Variants of a nanobody designed against ketopantoate hydroxymethyltransferase

The target is ketopantoate hydroxymethyltransferase from Paenibacillus, possibly a single domain of it: MITTKYLQEVAAYTDRRIAKVTLNGSYDITTFTVKKVSTSTIELEYMIKAADINAVSLLQLKASNGDIISSNEVYIPVIADTVIKQFIEVKGV

The starting nanobody, numbered sequentially rather than by an antibody scheme: QLQLVESGGGLVQAGGSMRLSCAASRNIDKDFEGWHRQAPGKQRELVAKIQLNYIMYADSVKGRFTISRDNTKNTVYLQMNSLKVEDTAVYYCAAFVIGQKTEYWGQGTQVTVSS

Folding the sequences together gives this model.
């Protein structure tokens, strides 16, 4: 069974690897208003500006070298500037 | 087939609080559910949306509105605090069922904020 301490270390590593959010495969956000780890959960907060994109159907977290850390199909209509809070929990099983 | 039933709207003074409820006819925890609003003469806009891993707010309501879910009642709530006259609109509950790629809407409830 993976220990709680090790799960926290994996979450901290994963947080350090996350460099950007890529929307719809091509639009990058590199600025986070919140990027922190509590226990084994990563909390991210960032803004999607309506001037830049009008709808998000794919949301990816990427490392600086382009490695995909997570990829989710989503549905986010962006009529006005929209704040995203995202939570990633690292689990043993 | 998903039915959404809204409750809570009405008249409130600026600075006040109000809570909207949206009951879903079945469990949709893994799908996107939330609130949009439409003021007269404006486009319908997202207010807040929740899914297991995501919470979303329009920037204009961040810090004043809180979306939450009661999974035992299949109900999503929108707690609206520090209400402003510009929050006056018809508020619609909406759900996007990912597997069906289909969006379902409630009938809307009027929220009126008086100065």
């Amino acid at each position: 069974m993976i220990t709680t301490k090790y799960l926290q270390e994996v979450a901290a590593y994963t947080d350090r690897r996350i460099a950007k959010v890529t929307l719809n495969g091509s639009y990058d956000i590199t600025t986070f208003t919140v990027k922190k780890v509590s226990t084994s959960t990563i909390e991210l907060e960032y803004m999607i500006k309506a001037a830049d994109i009008n709808a998000v159907s794919l949301l990816q977290l990427k490392a600086s070298n382009g490695d995909i850390i997570s990829s989710n199909e989503v549905y986010i209509p962006v009529i006005a500037d929209t704040v995203i809070k995202q939570f990633i929990e690292v689990k043993g099983v | 087939q998903l039915q959404l039933v809204e409750s809570g709207g009405g008249l409130v003074q600026a600075g006040g609080s109000m809570r909207l409820s949206c009951a879903a006819s079945r469990n949709i925890d893994k799908d996107f559910e939330g609130w949009h609003r439409q003021a007269p003469g404006k486009q319908r806009e997202l207010v807040a949306k929740i899914q297991l891993n995501y919470i979303m707010y329009a920037d204009s309501v961040k810090g004043r509105f809180t979306i939450s879910r009661d999974n035992t009642k299949n109900t999503v709530y929108l707690q609206m605090n520090s209400l402003k006259v510009e929050d006056t609109a018809v508020y619609y509950c909406a759900a996007f069922v990912i597997g069906q790629k289909t969006e379902y809407w409630g009938q809307g409830t009027q929220v009126t904020v008086s100065s």

Every structure, gain and loss described here is a computational estimate, not a measurement.

Carrying Y54N in CDR2, the nanobody is predicted to bind far more weakly than the starting design, our first baseline. The tyrosine lies against target L59 and Q86 and hydrogen bonds to target N72 and Q86. Asparagine keeps polar groups but gives up the ring and its reach, which plausibly explains the loss. The mutant cannot be placed reliably on the target.

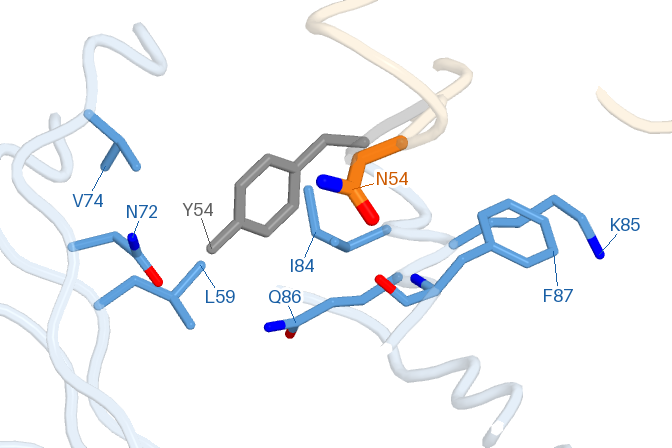
Y54N laid onto the baseline pose near target L59, N72 and Q86, with the old side chain gray, the new one orange and the target residues blue. These views use one predicted model apiece and draw its polar contacts as dashes; the text follows the consensus of the predictions, so the two can differ.

Under F96M, in CDR3, the interface is expected to become stronger. The phenylalanine rests on target Y75, whereas the methionine makes no consistent contact. Elsewhere, binder K49 and Q51 now hydrogen bond to the backbone of target Y75, and Q51 meets target V74, which binder F32 lets go. Perhaps removing the rigid ring lets CDR2 settle against this target loop. F96M joins the baseline.

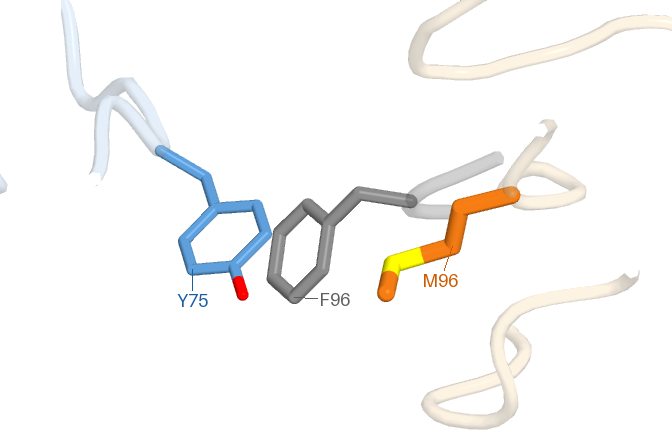
F96M beside target Y75.

Modelling N53R, in CDR2, suggests much poorer binding. The asparagine pairs its main chain with that of target F87 and also hydrogen bonds to that residue's backbone, apparently through its side chain. With arginine there is no trustworthy pose. A long, charged side chain may be a poor substitute for a compact amide where the backbones run so close.

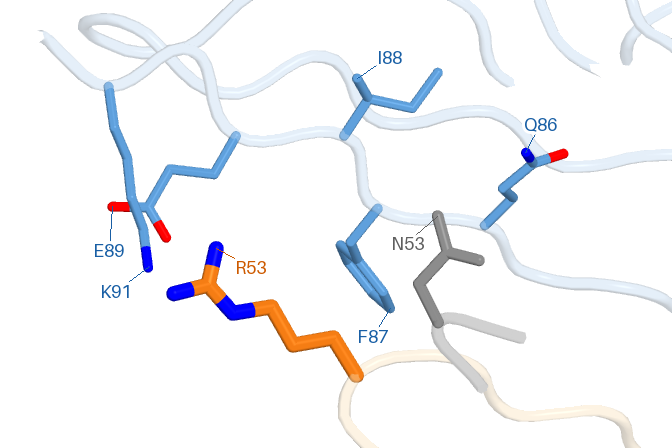
N53R laid onto the baseline pose near target F87, E89 and K91.

If Y54N is made with M96 in place, the baseline is predicted to be much the better binder. Here the tyrosine packs against target L59, N72, V74 and Q86, still hydrogen bonding to N72 and Q86. The mutant again has no dependable placement, so the contacts gained with F96M do not seem to make up for the missing ring.

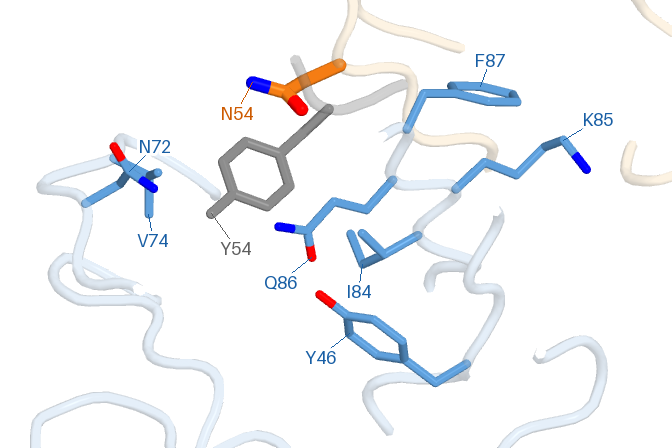
Y54N laid onto the F96M design's pose near target N72, V74 and Q86.

In the E103N mutant, computed recognition of the target is far poorer. This CDR3 glutamate leans on target Y75. Asparagine is shorter and uncharged, so either reach or charge could matter, but no clear pose emerges, and that modest contact hardly explains so large a drop.

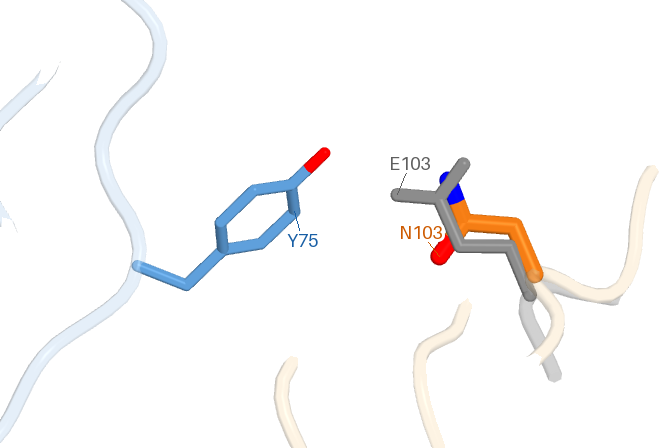
E103N laid onto the baseline pose beside target Y75.

For L52P, in CDR2, the predicted verdict is strongly detrimental. The leucine touches target N72 and comes just before the stretch of binder that pairs with a target strand. Proline lacks an amide hydrogen and restricts the main chain, so it may distort that stretch as well as sacrifice the contact. The mutant's position on the target is uncertain.

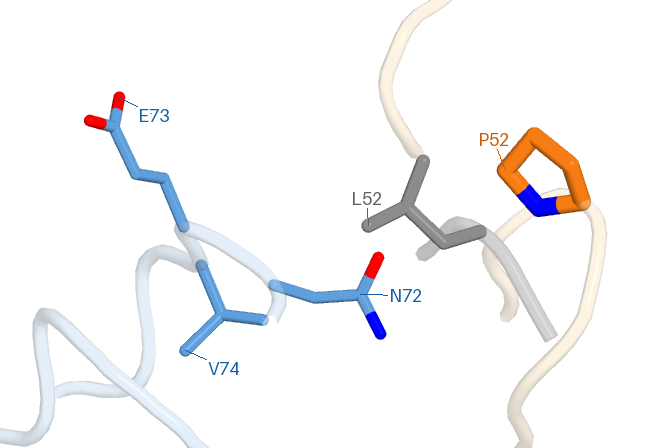
L52P laid onto the baseline pose near target N72, E73 and V74.

With Q51I, also in CDR2, the nanobody is expected to be a far weaker binder than the baseline. The glutamine lies against target V74 while hydrogen bonding to the backbone of target Y75. Isoleucine offers nonpolar surface, but its side chain cannot make that bond and branches close to the main chain. Either could be why no convincing complex forms in the model.

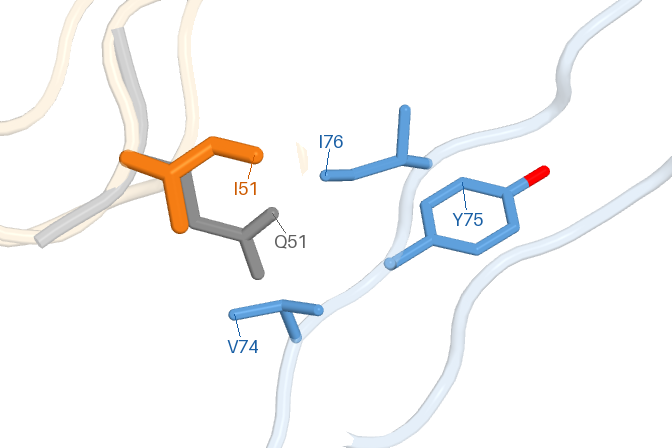
Q51I laid onto the baseline pose near target V74, Y75 and I76.

Under F32E, in CDR1, the modelled interface becomes much weaker. In this baseline the phenylalanine sits against target Y75, one aromatic residue on another. Glutamate would bring a carboxylate, costly to remove from water, to that ring, and the mutant finds no well-defined pose.

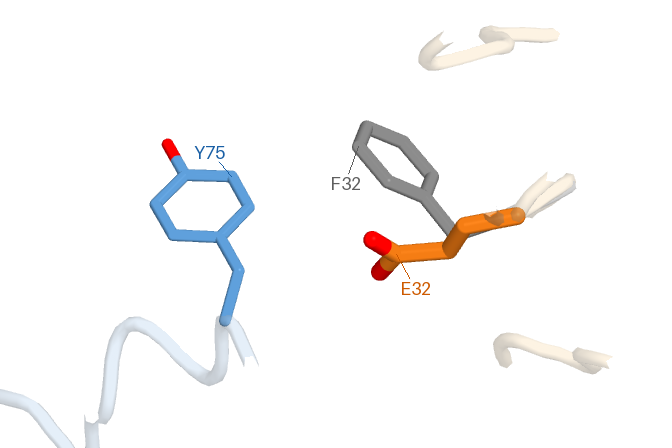
F32E laid onto the baseline pose beside target Y75.

The calculation for F32V points to far poorer binding. Valine keeps the position nonpolar, but it is short and branched and probably cannot cover target Y75 as phenylalanine does. Its placement is too uncertain to read contacts from, though the result suggests that hydrophobicity alone is insufficient.

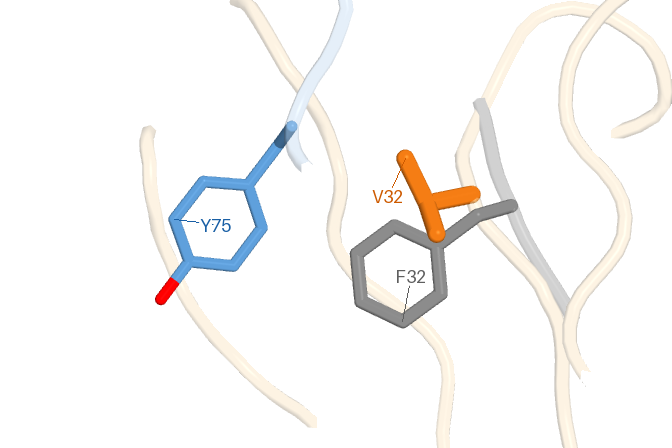
F32V beside target Y75.

If F32L goes in, the baseline is expected to remain the better binder by a wide margin. Leucine comes closer to phenylalanine in size, yet this mutant also fails to settle into a credible pose. My inference is that the contact with target Y75 depends on a flat aromatic surface.

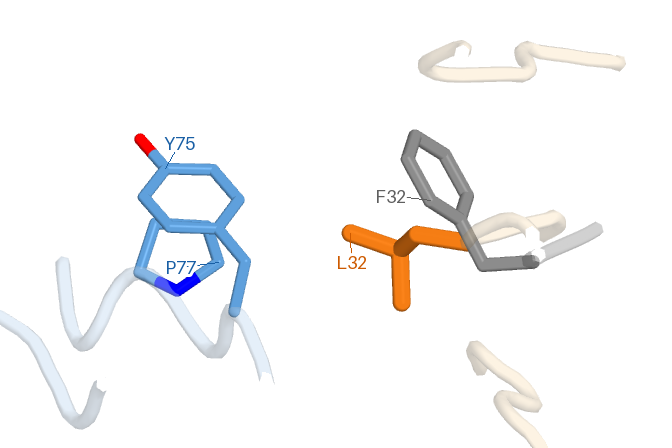
F32L near target Y75 and P77.

In the N53D mutant, predicted recognition of the target is much poorer. Aspartate has nearly the shape of asparagine, but its charged side chain cannot donate a hydrogen bond. If the amide donates to the backbone of target F87, that bond would be lost, although there is no reliable mutant structure to check this against.

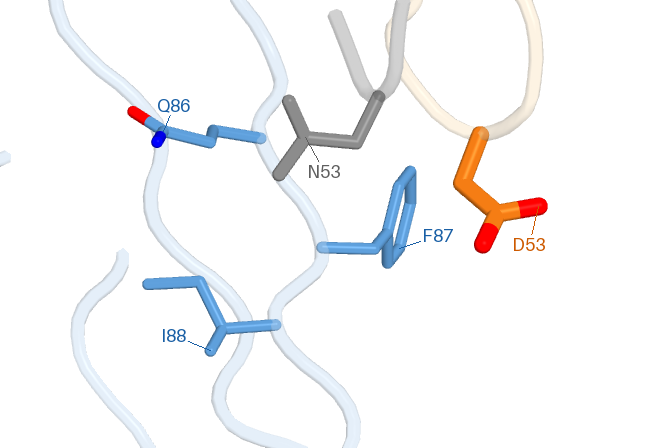
N53D laid onto the baseline pose near target Q86, F87 and I88.

For Y54F, the computed verdict is beneficial. Removing the hydroxyl ends the hydrogen bonds to target N72 and Q86, but the ring stays against target L59, N72, V74 and Q86, and binder N53 gains packing with target F87. Read alongside Y54N, this suggests that the ring does the work, while the hydroxyl may not repay the cost of shedding water. The baseline now carries F96M and Y54F.

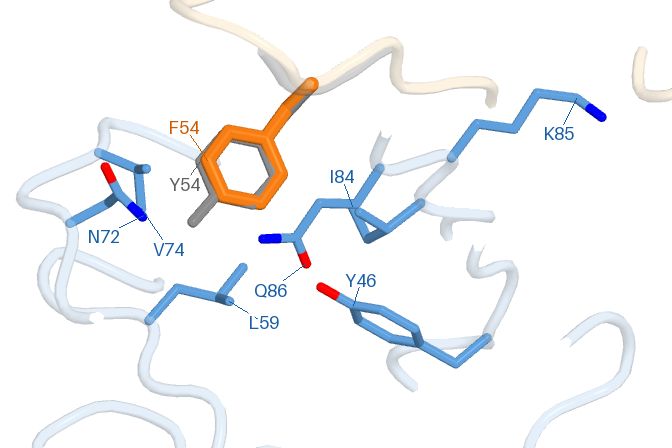
Y54F among target L59, N72, V74 and Q86.

Carrying F32M, the nanobody is predicted to bind far more weakly than this baseline. Methionine keeps the contact with target Y75 and adds target V74, and binder M96 now reaches Y75 too. However, binder Q51 loses its hydrogen bond to the Y75 backbone, and binder L52 leaves target N72. Even relief of a like-charge approach between binder D59 and target D81 does not compensate. The ring at 32 may help hold the target loop where CDR2 can engage it.

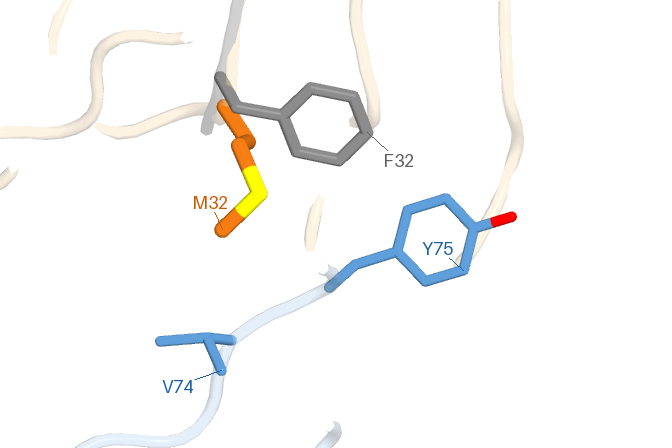
F32M near target V74 and Y75.

Under I55W, in CDR2, the interface is predicted to grow stronger. Both residues make a main-chain hydrogen bond with target K85 and lie against target F87, while binder Y57 stops packing with K85 in the mutant. The broad indole may cover F87 better, but the contacts alone do not explain the gain. I55W is carried forward with F96M and Y54F.

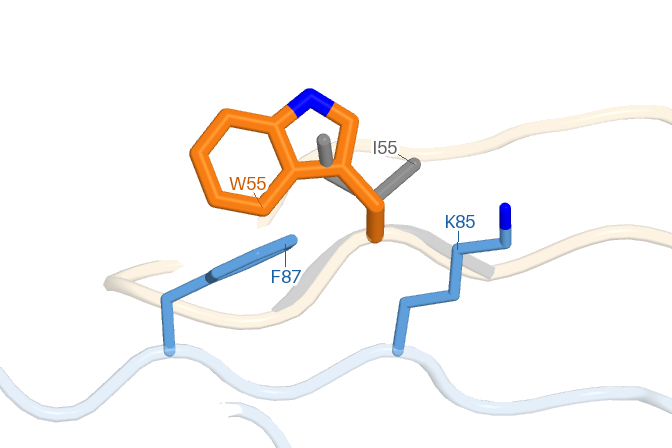
I55W near target K85 and F87.

Modelling N53Y indicates much poorer binding. The main-chain pairing with target F87 survives, but the additional hydrogen bond and the packing there disappear. Binder Q51 also comes away from target V74 and Y75, and binder L52 from target N72, while binder M96 picks up Y75. The bulky ring seems to unseat this end of CDR2. Together with arginine and aspartate, it argues for a small, neutral amide at 53.

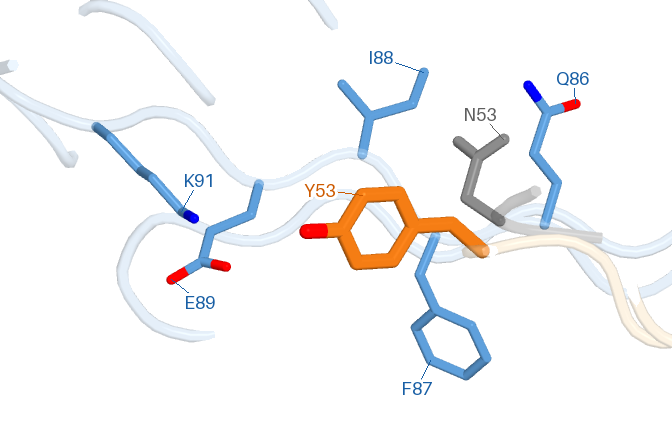
N53Y near target Q86, F87, I88 and E89.

If F54N is introduced, the baseline is computed to be by far the better binder. The phenylalanine covers target L59, N72, V74 and Q86, and with asparagine the model cannot place the nanobody with any certainty. Since phenylalanine has no side-chain hydrogen bonds to lose, missing ring packing is the likeliest cause.

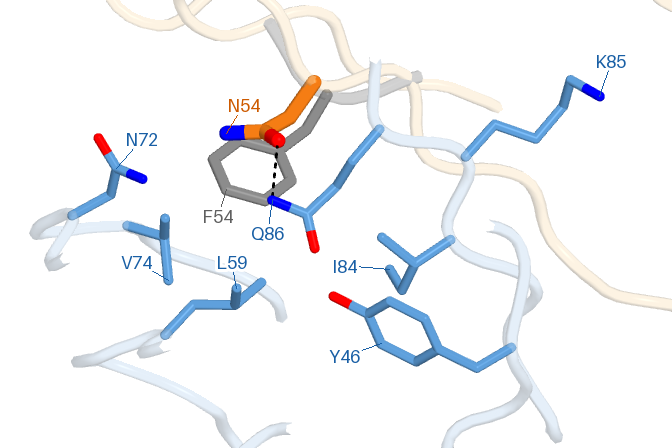
F54N near target L59, N72, V74 and Q86.

The best design of the series combines Y54F, I55W and F96M, has a confidently modelled interface, and is predicted to bind far better than the start: QLQLVESGGGLVQAGGSMRLSCAASRNIDKDFEGWHRQAPGKQRELVAKIQLNFWMYADSVKGRFTISRDNTKNTVYLQMNSLKVEDTAVYYCAAMVIGQKTEYWGQGTQVTVSS

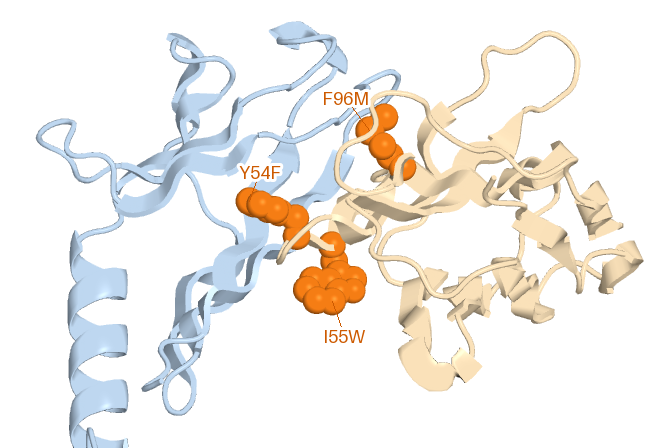
The whole final complex, with the target pale blue, the binder pale orange and the side chains of Y54F, I55W and F96M as orange spheres.

The predictions favor a binder that runs its main chain alongside the target's, with binder residues 53, 55, 57 and 59 hydrogen bonded to target F87, K85, V83 and D81, respectively. Around this pairing, binder M56 packs with target I76 and I84. In the binder's framework, D59 rests on target M47, E45 touches target I79, and K62 forms a salt bridge with the target's own E45. These supporting side chains are never varied, so their preferences remain open.

Among the side chains compared, the models prefer asparagine at 53 for the backbone of target F87, phenylalanine at 54 for the patch around target L59 and V74, and tryptophan at 55 against F87. Along target N72 to Y75, they favor glutamine at 51, leucine at 52 and phenylalanine at 32. Methionine is preferred to phenylalanine at 96, and glutamate to asparagine at 103, although neither makes a steady contact in the final complex.

The predictions disfavor trading the ring at 54 for a small polar group, putting a nonaromatic residue at 32, adding charge or bulk at 53, placing proline at 52, or giving up the amide at 51. Where poses can be compared, they favor keeping CDR2 seated against the target's backbone over adding packing around target Y75.